# Fitting a nanobody to p53 and DNA damage-regulated protein 1

A surface that mixes charged helices with hydrophobic strands and loops poses an awkward chemical problem. A binder gains by covering nonpolar side chains, but each polar group it takes away from water needs a new partner. The site here lay on p53 and DNA damage-regulated protein 1, possibly a single domain of it, from a fungus of uncertain classification.

Target sequence: MEYIPILTERERLAEDILTNKQLAIDYDRTRNTNREALAKLKKEPLNSQKNVWVNLGDFFVKLEKDNVKTYIEKDQKNLEKEISSLRDTIKQKTMELEKLETGEIKKMKGFELRGITANDLYNITGVNKEFGFDE

Starting nanobody: EVQLVESGGGLVQPGGSLRLSCAASGFTFRRRSFSWVRQAPGKGLEWIGRISAVGTTNYNPSLKSLVTISRDNSKNTLYLQMNSLRAEDTATYYCATSREAFLPFLFDYWGQGTTVTVSS

Folding the sequences together gives this model.
Amino acid sequence: MEYIPILTERERLAEDILTNKQLAIDYDRTRNTNREALAKLKKEPLNSQKNVWVNLGDFFVKLEKDNVKTYIEKDQKNLEKEISSLRDTIKQKTMELEKLETGEIKKMKGFELRGITANDLYNITGVNKEFGFDE
Amino acid sequence: EVQLVESGGGLVQPGGSLRLSCAASGFTFRRRSFSWVRQAPGKGLEWIGRISAVGTTNYNPSLKSLVTISRDNSKNTLYLQMNSLRAEDTATYYCATSREAFLPFLFDYWGQGTTVTVSS
């Protein structure tokens, strides 16, 4: 009974971690694309232009270069904050997952210590040492 | 299947306010930048503004004081708030995104549009 909810929680945490990692990768790619765009705006022919043409798919829009630059700079600040937040969340959920798995192993060892067949269960010593219980 | 569906259009009196919605499905909404674009009857397309995946907004300077773009990632929905509406704001309003999540200035996928009429 208790084992089934723990497995479900492990799966939930693992899924959250993977989702947040993918999102951080996507935001990092956007950050790099924005950095390239800012560098391009500093080079000729765009450096001397007041306006730039932006492709919105089916048409081009002429926008003031300083407005586009300001937008990208603001987006870079927000991306940095979001990437940092995602890294902190990933770290936190990874620690939660590790604690859950460690607690599961301790529960199994606690059962073996109380256990009706404790000696048989304790003969899996390599696994216990690998997980770091009862050093 | 990728879908963008605009809604919330209708008849509104001059000076009124309206909030349009764009429901998205078939792709990861939170990774995407979105634009709002409008087309008045008999006129060309006019870009209203955009919002990035992380919430950064950029607006057409001529509309900046009248509109606000927002997003709700939990509902996969984009919003356009319009205030102090005038007859010249009568148009079909579209939301748009890029098929490629990492191309912030390419918007090549569009919804069907929702019509706003500003009239007495």

All structures and binding effects described here were predicted by computation, and none was measured. Numbering runs sequentially along each chain, without an antibody scheme. A script chose the mutations and applied each set to the baseline, the best design so far. The starting nanobody could not be placed on the target with confidence.

## Trial 1: T56->H

The mutation T56->H, in the binder's CDR2 loop, was predicted to impair binding. It exchanged a small hydroxyl-bearing side chain for an imidazole ring. Neither version had a reliable pose, so contacts could not explain the result, and T56 stayed.

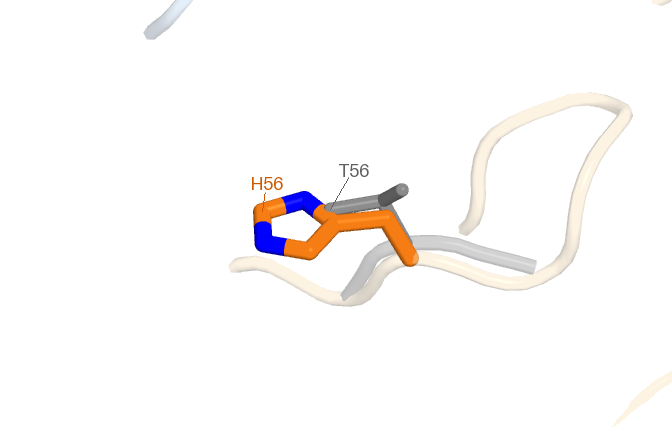
T56->H, with the old binder laid onto the new pose, the old side chain gray and the new one orange; target residues, blue in close-ups, are too distant to appear. These views use one predicted model apiece and draw its polar contacts as dashes; the discussion ignores those that don't recur across predictions.

## Trial 2: A53->I, V54->N, T56->Q

With A53->I, V54->N and T56->Q in CDR2, the nanobody was predicted to bind more weakly. The loop gained a branched hydrocarbon and two amides, but its placement remained uncertain. No single mutation could be blamed, and all three were dropped.

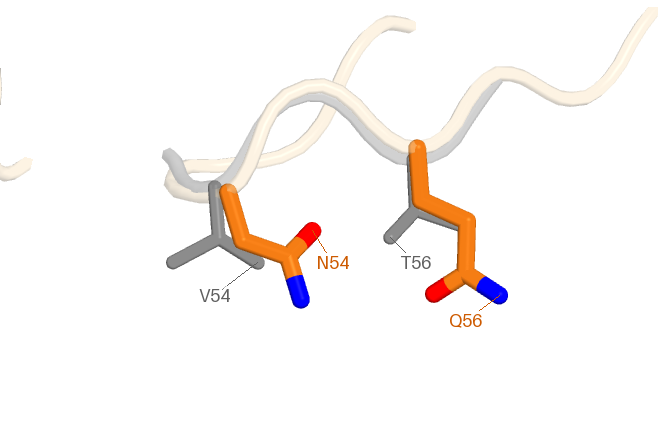
V54->N and T56->Q, with the old binder laid onto the new pose and no target residue near enough to draw.

## Trial 3: R31->D, V54->K

Pairing R31->D in CDR1 with V54->K in CDR2 weakened predicted binding. One reversed a charge, and the other made a nonpolar position positive. Without a dependable pose, neither charge could be assigned a target partner. The baseline stood.

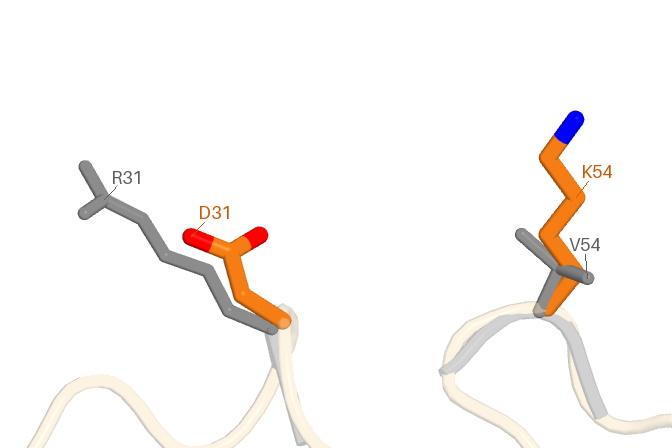
V54->K and R31->D, with the old binder overlaid on the new pose and no target residue within drawing range.

## Trial 4: S52->F

S52->F in CDR2 was predicted to impair binding. Phenylalanine needs much more room than serine and lacks its hydroxyl, but the poses were too uncertain to show whether either difference mattered. Serine was retained.

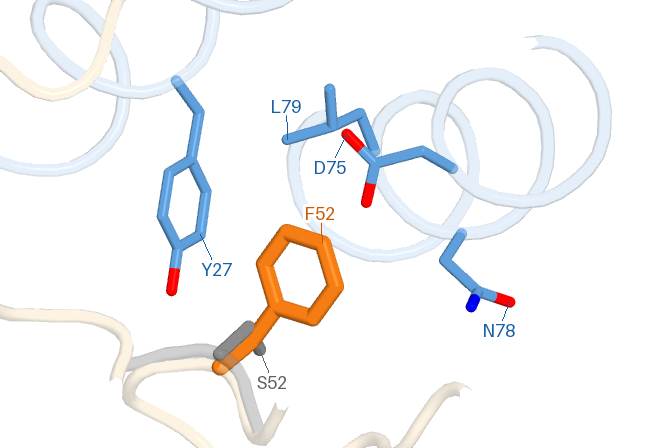
S52->F near target Y27, D75, N78 and L79, with the old binder laid onto the new pose.

## Trial 5: R30->S, V54->G, T56->S

The combination of R30->S in CDR1 with V54->G and T56->S in CDR2 gave weaker predicted binding. All three removed side-chain atoms, and glycine also allows more backbone freedom. No trustworthy interface emerged to explain the loss, and the set was discarded.

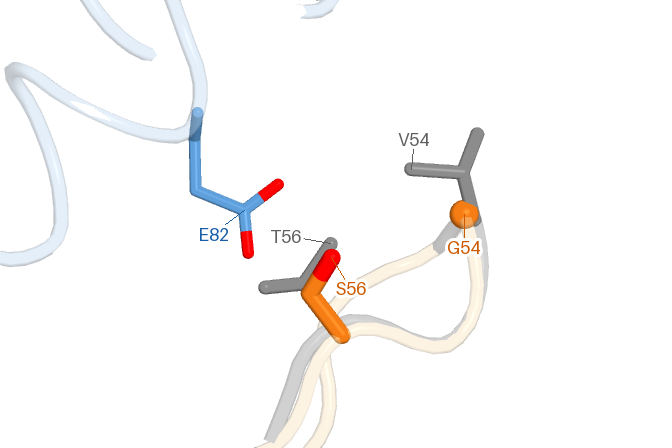
T56->S and V54->G with target E82, the old binder superposed on the new pose.

## Trial 6: A53->F, L106->Y

A variant carrying A53->F in CDR2 and L106->Y in CDR3 was predicted to bind more weakly. Aromatic rings can bury considerable surface, but these two produced no well-defined complex to interpret. The starting nanobody remained the baseline.

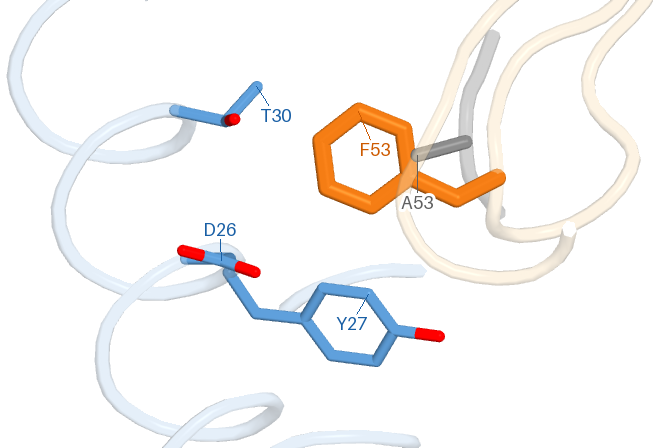
A53->F beside target D26, Y27 and T30.

## Trial 7: P104->N

P104->N in CDR3 was predicted to improve binding greatly, and it was carried forward. The nanobody now had a credible pose, with N104 resting against N55 in a target strand. Next door, binder F105 formed a backbone-to-backbone hydrogen bond with N55 and covered target V54 and L56.

Proline restricts backbone shape and has no amide hydrogen to donate. Replacing it may have let CDR3 align with the strand, while asparagine offered a compatible polar neighbor for N55.

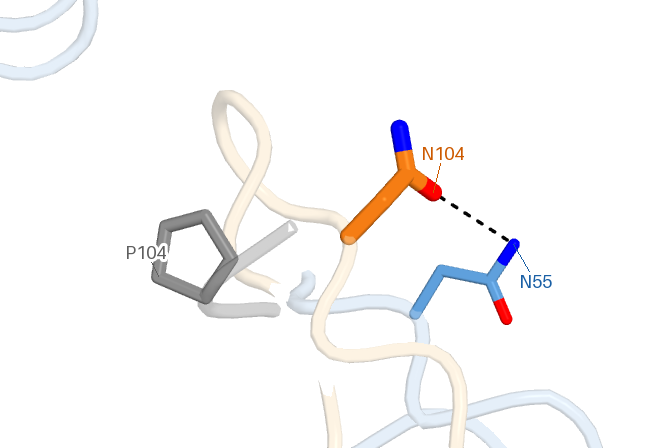
P104->N beside target N55, with the old binder laid onto the new pose.

## Trial 8: R31->T, N104->G

Together, R31->T in CDR1 and N104->G in CDR3 were predicted to impair binding severely. R31 had leaned on target L23 and formed a salt bridge with D26. Threonine touched both but could not pair charges. G104 only grazed target V54 and N55, and binder F105 lost its packing against V54.

Glycine may have loosened the CDR3 segment, although its effect could not be separated from the lost salt bridge. Neither mutation was kept.

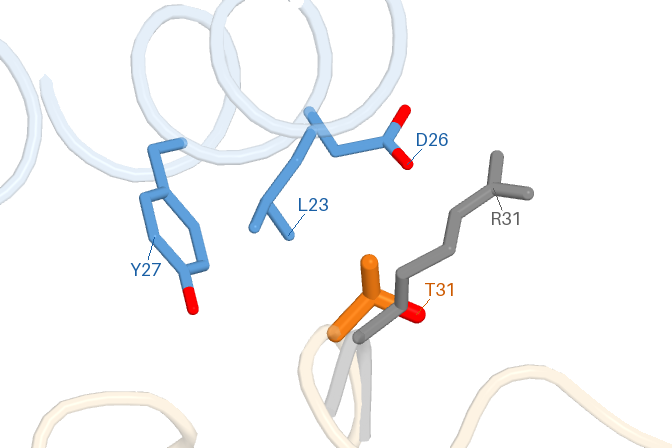
R31->T with target L23, D26 and Y27.

## Trial 9: S52->N, N104->Q, F105->L

After S52->N in CDR2 and N104->Q and F105->L in CDR3, the design was predicted to bind far more weakly. In the baseline, S52 hydrogen-bonded to target D75, while N104 and F105 lay along target V54, N55 and L56. The variant could no longer be placed reliably and was rejected.

Each substitution preserved polar or nonpolar character, which suggests that length or shape mattered at one or more of these positions.

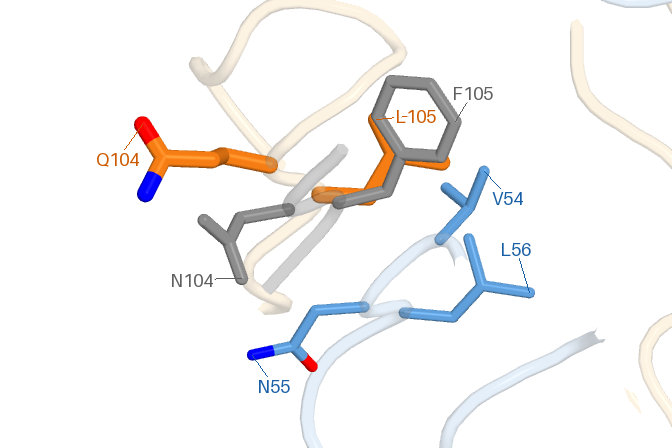
F105->L and N104->Q against target V54, N55 and L56.

## Trial 10: T56->D

The single CDR2 mutation T56->D caused a large drop in predicted binding. Threonine had nestled against Y71, K74 and D75 on a target helix, hydrogen-bonding to D75 and N78. With aspartate, the pose became uncertain.

A carboxylate cannot replace a hydroxyl as a hydrogen-bond donor, and it probably repelled D75 despite the nearby positive K74. T56 was retained.

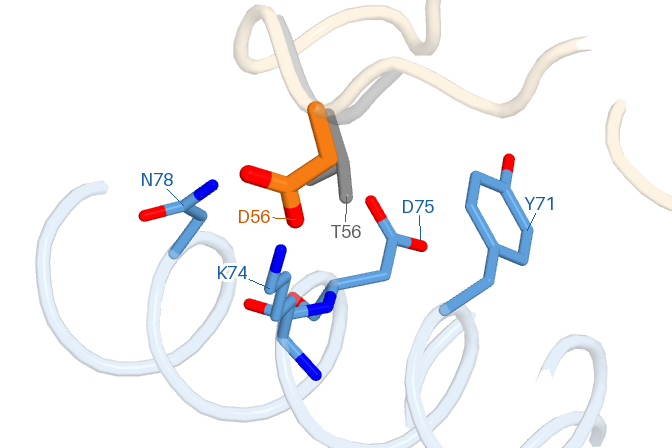
T56->D among target Y71, K74, D75 and N78, with the variant laid onto the earlier design's pose.

## Trial 11: R31->S, L103->F

With R31->S in CDR1 and L103->F in CDR3, the nanobody was predicted to bind more tightly, and both mutations entered the baseline. F103 preserved leucine's backbone hydrogen bond to target N55 and added packing against helical A37, K40, L41 and L46. A broad ring suits such a patch, since even lysine has a hydrocarbon stem.

S31 still touched target D26 but gave up the salt bridge and the L23 contact, while binder F107 lost contact with target F59. The new packing plausibly outweighed these losses, though neither mutation was tested alone.

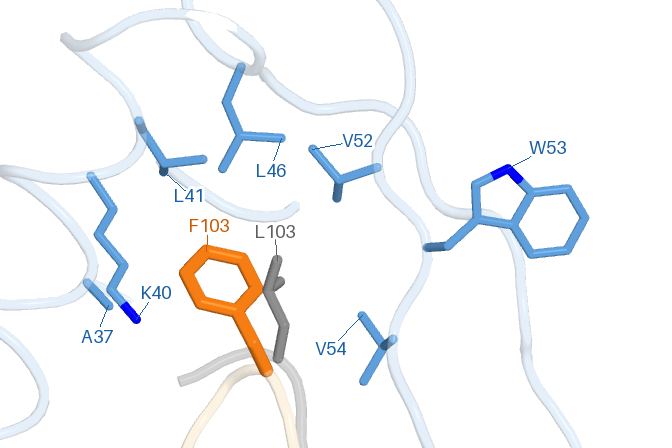
L103->F with target A37, K40, L41, L46, V52, W53 and V54.

## Trial 12: N104->H

N104->H in CDR3 was predicted to impair binding. In this baseline, asparagine hydrogen-bonded to target N55, which histidine scarcely reached. Binder F103 gained a contact with target V68, apparently too little to compensate. The compact amide seemed a better fit than the ring, and it stayed.

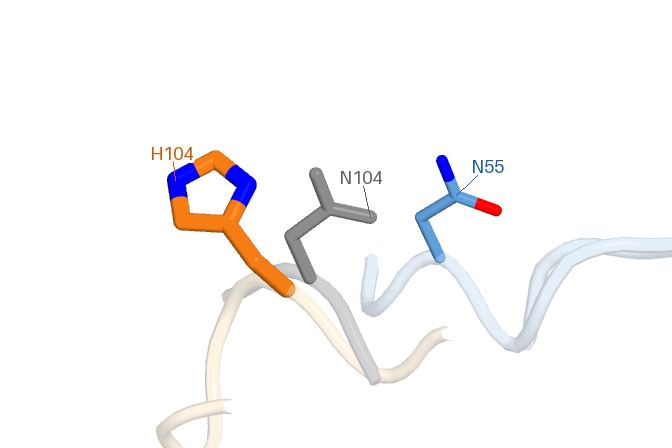
N104->H next to target N55.

## Trial 13: S52->T, E100->N, L106->S

S52->T in CDR2, combined with E100->N and L106->S in CDR3, was predicted to improve binding. T52 kept the hydrogen bond to target D75 and also packed against it, consistent with threonine's extra methyl group. E100 had touched target T30, whereas N100 had no persistent partner. Position 106 remained peripheral, brushing target G57 as leucine and N55 as serine.

Closer packing may have helped, as may removing a negative charge near an acidic surface, but the contributions were not separated. All three mutations were carried forward.

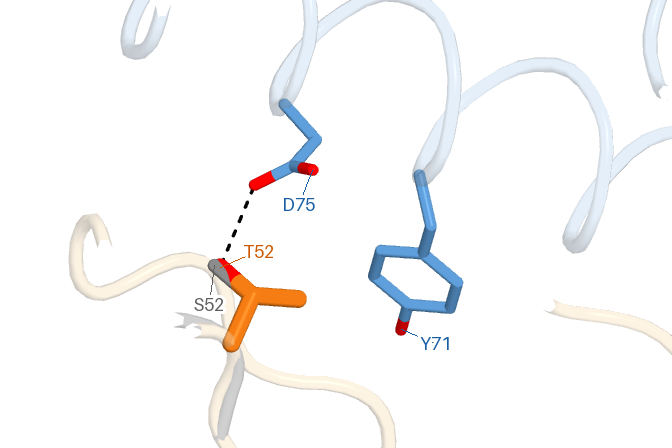
S52->T beside target Y71 and D75.

## Trial 14: R30->S, T52->S, V54->G

Introducing R30->S in CDR1 with T52->S and V54->G in CDR2 sharply weakened predicted binding. R30 had contacted target L23, made a hydrogen bond involving the backbone with Y27, and formed a salt bridge with E82. Binder V54 had sat among target Y27, N78, L79 and E82, and T52 against D75.

The variant had no convincing pose and was discarded. Because serine at 52 had supported a pose earlier, the losses at 30 and 54 were the likelier causes.

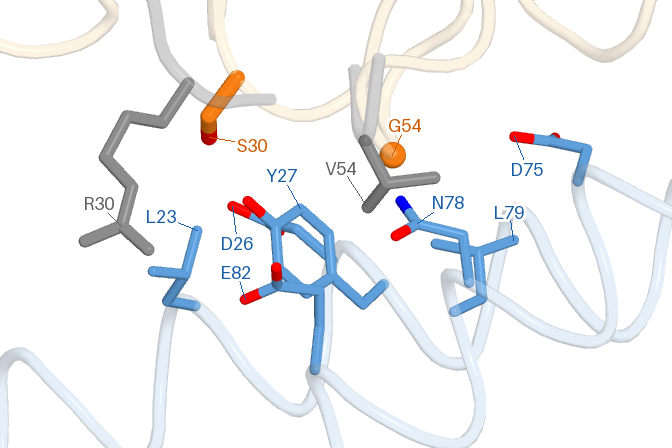
V54->G and R30->S with target L23, D26, Y27, D75, N78, L79 and E82.

## Trial 15: F103->L, N104->A

The CDR3 pair F103->L and N104->A was predicted to impair binding. Leucine still reached target A37, K40 and L41, but its backbone hydrogen bond to N55 was missing. Alanine lost asparagine's contact with N55 and found no lasting substitute.

Leucine had made that backbone bond earlier, when followed by N104, so asparagine may have helped position the segment. Both mutations were rejected.

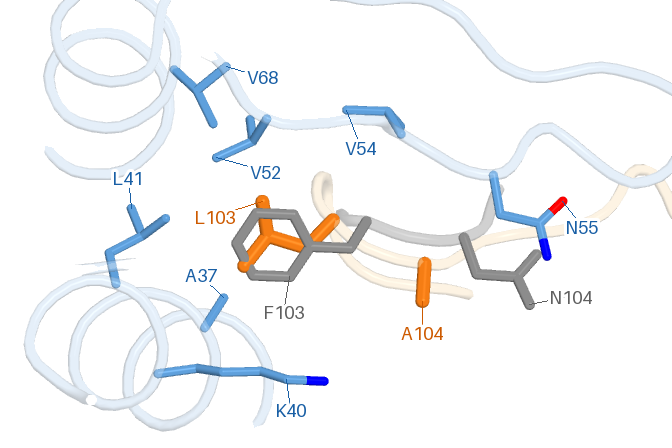
F103->L and N104->A with target A37, K40, L41, V52, V54, N55 and V68.

## What the target wants from a binder

The best design came from trial 13 and was predicted to bind far more tightly than the start. It carried R31->S, S52->T, E100->N, L103->F, P104->N and L106->S.

Final nanobody: EVQLVESGGGLVQPGGSLRLSCAASGFTFRSRSFSWVRQAPGKGLEWIGRITAVGTTNYNPSLKSLVTISRDNSKNTLYLQMNSLRAEDTATYYCATSRNAFFNFSFDYWGQGTTVTVSS

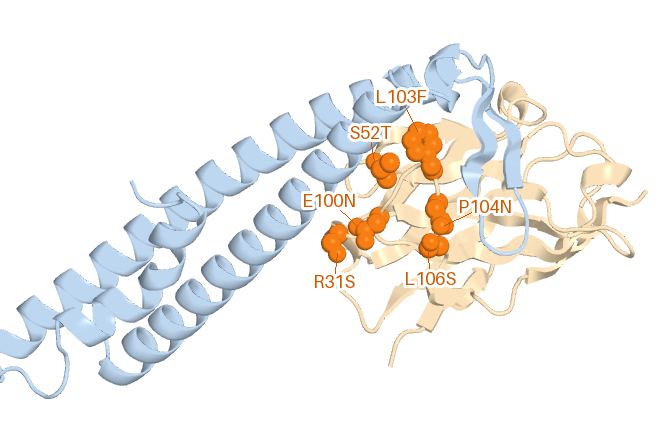
The final complex, with the target pale blue, the binder pale orange and side chains that differ from the start as orange spheres.

The predictions favor a CDR3 that pairs its backbone with target N55 through positions 103 and 105, with asparagine between them. Phenylalanines supply the surrounding packing: F102 on target V68 and I72, F103 on A37, K40 and L41, F105 on V54 and L56, and F107 on L56. Hydrophobic framework residues V37, L45 and W47 cover target F59, although these, like F102 and F107, were never varied.

Along the helices, the predictions favor small hydroxyl-bearing residues at binder 52 and 56 facing target D75, a compact hydrophobe at 54, and arginine at 30 opposite target E82. Small polar residues are acceptable at binder 31, 100 and 106.

The clearest things to avoid are proline or histidine at 104 and aspartate at 56. Evidence from combined mutations also argues, less directly, against glycine, alanine or glutamine at 104 and against shrinking binder R30, V54, F103 or F105.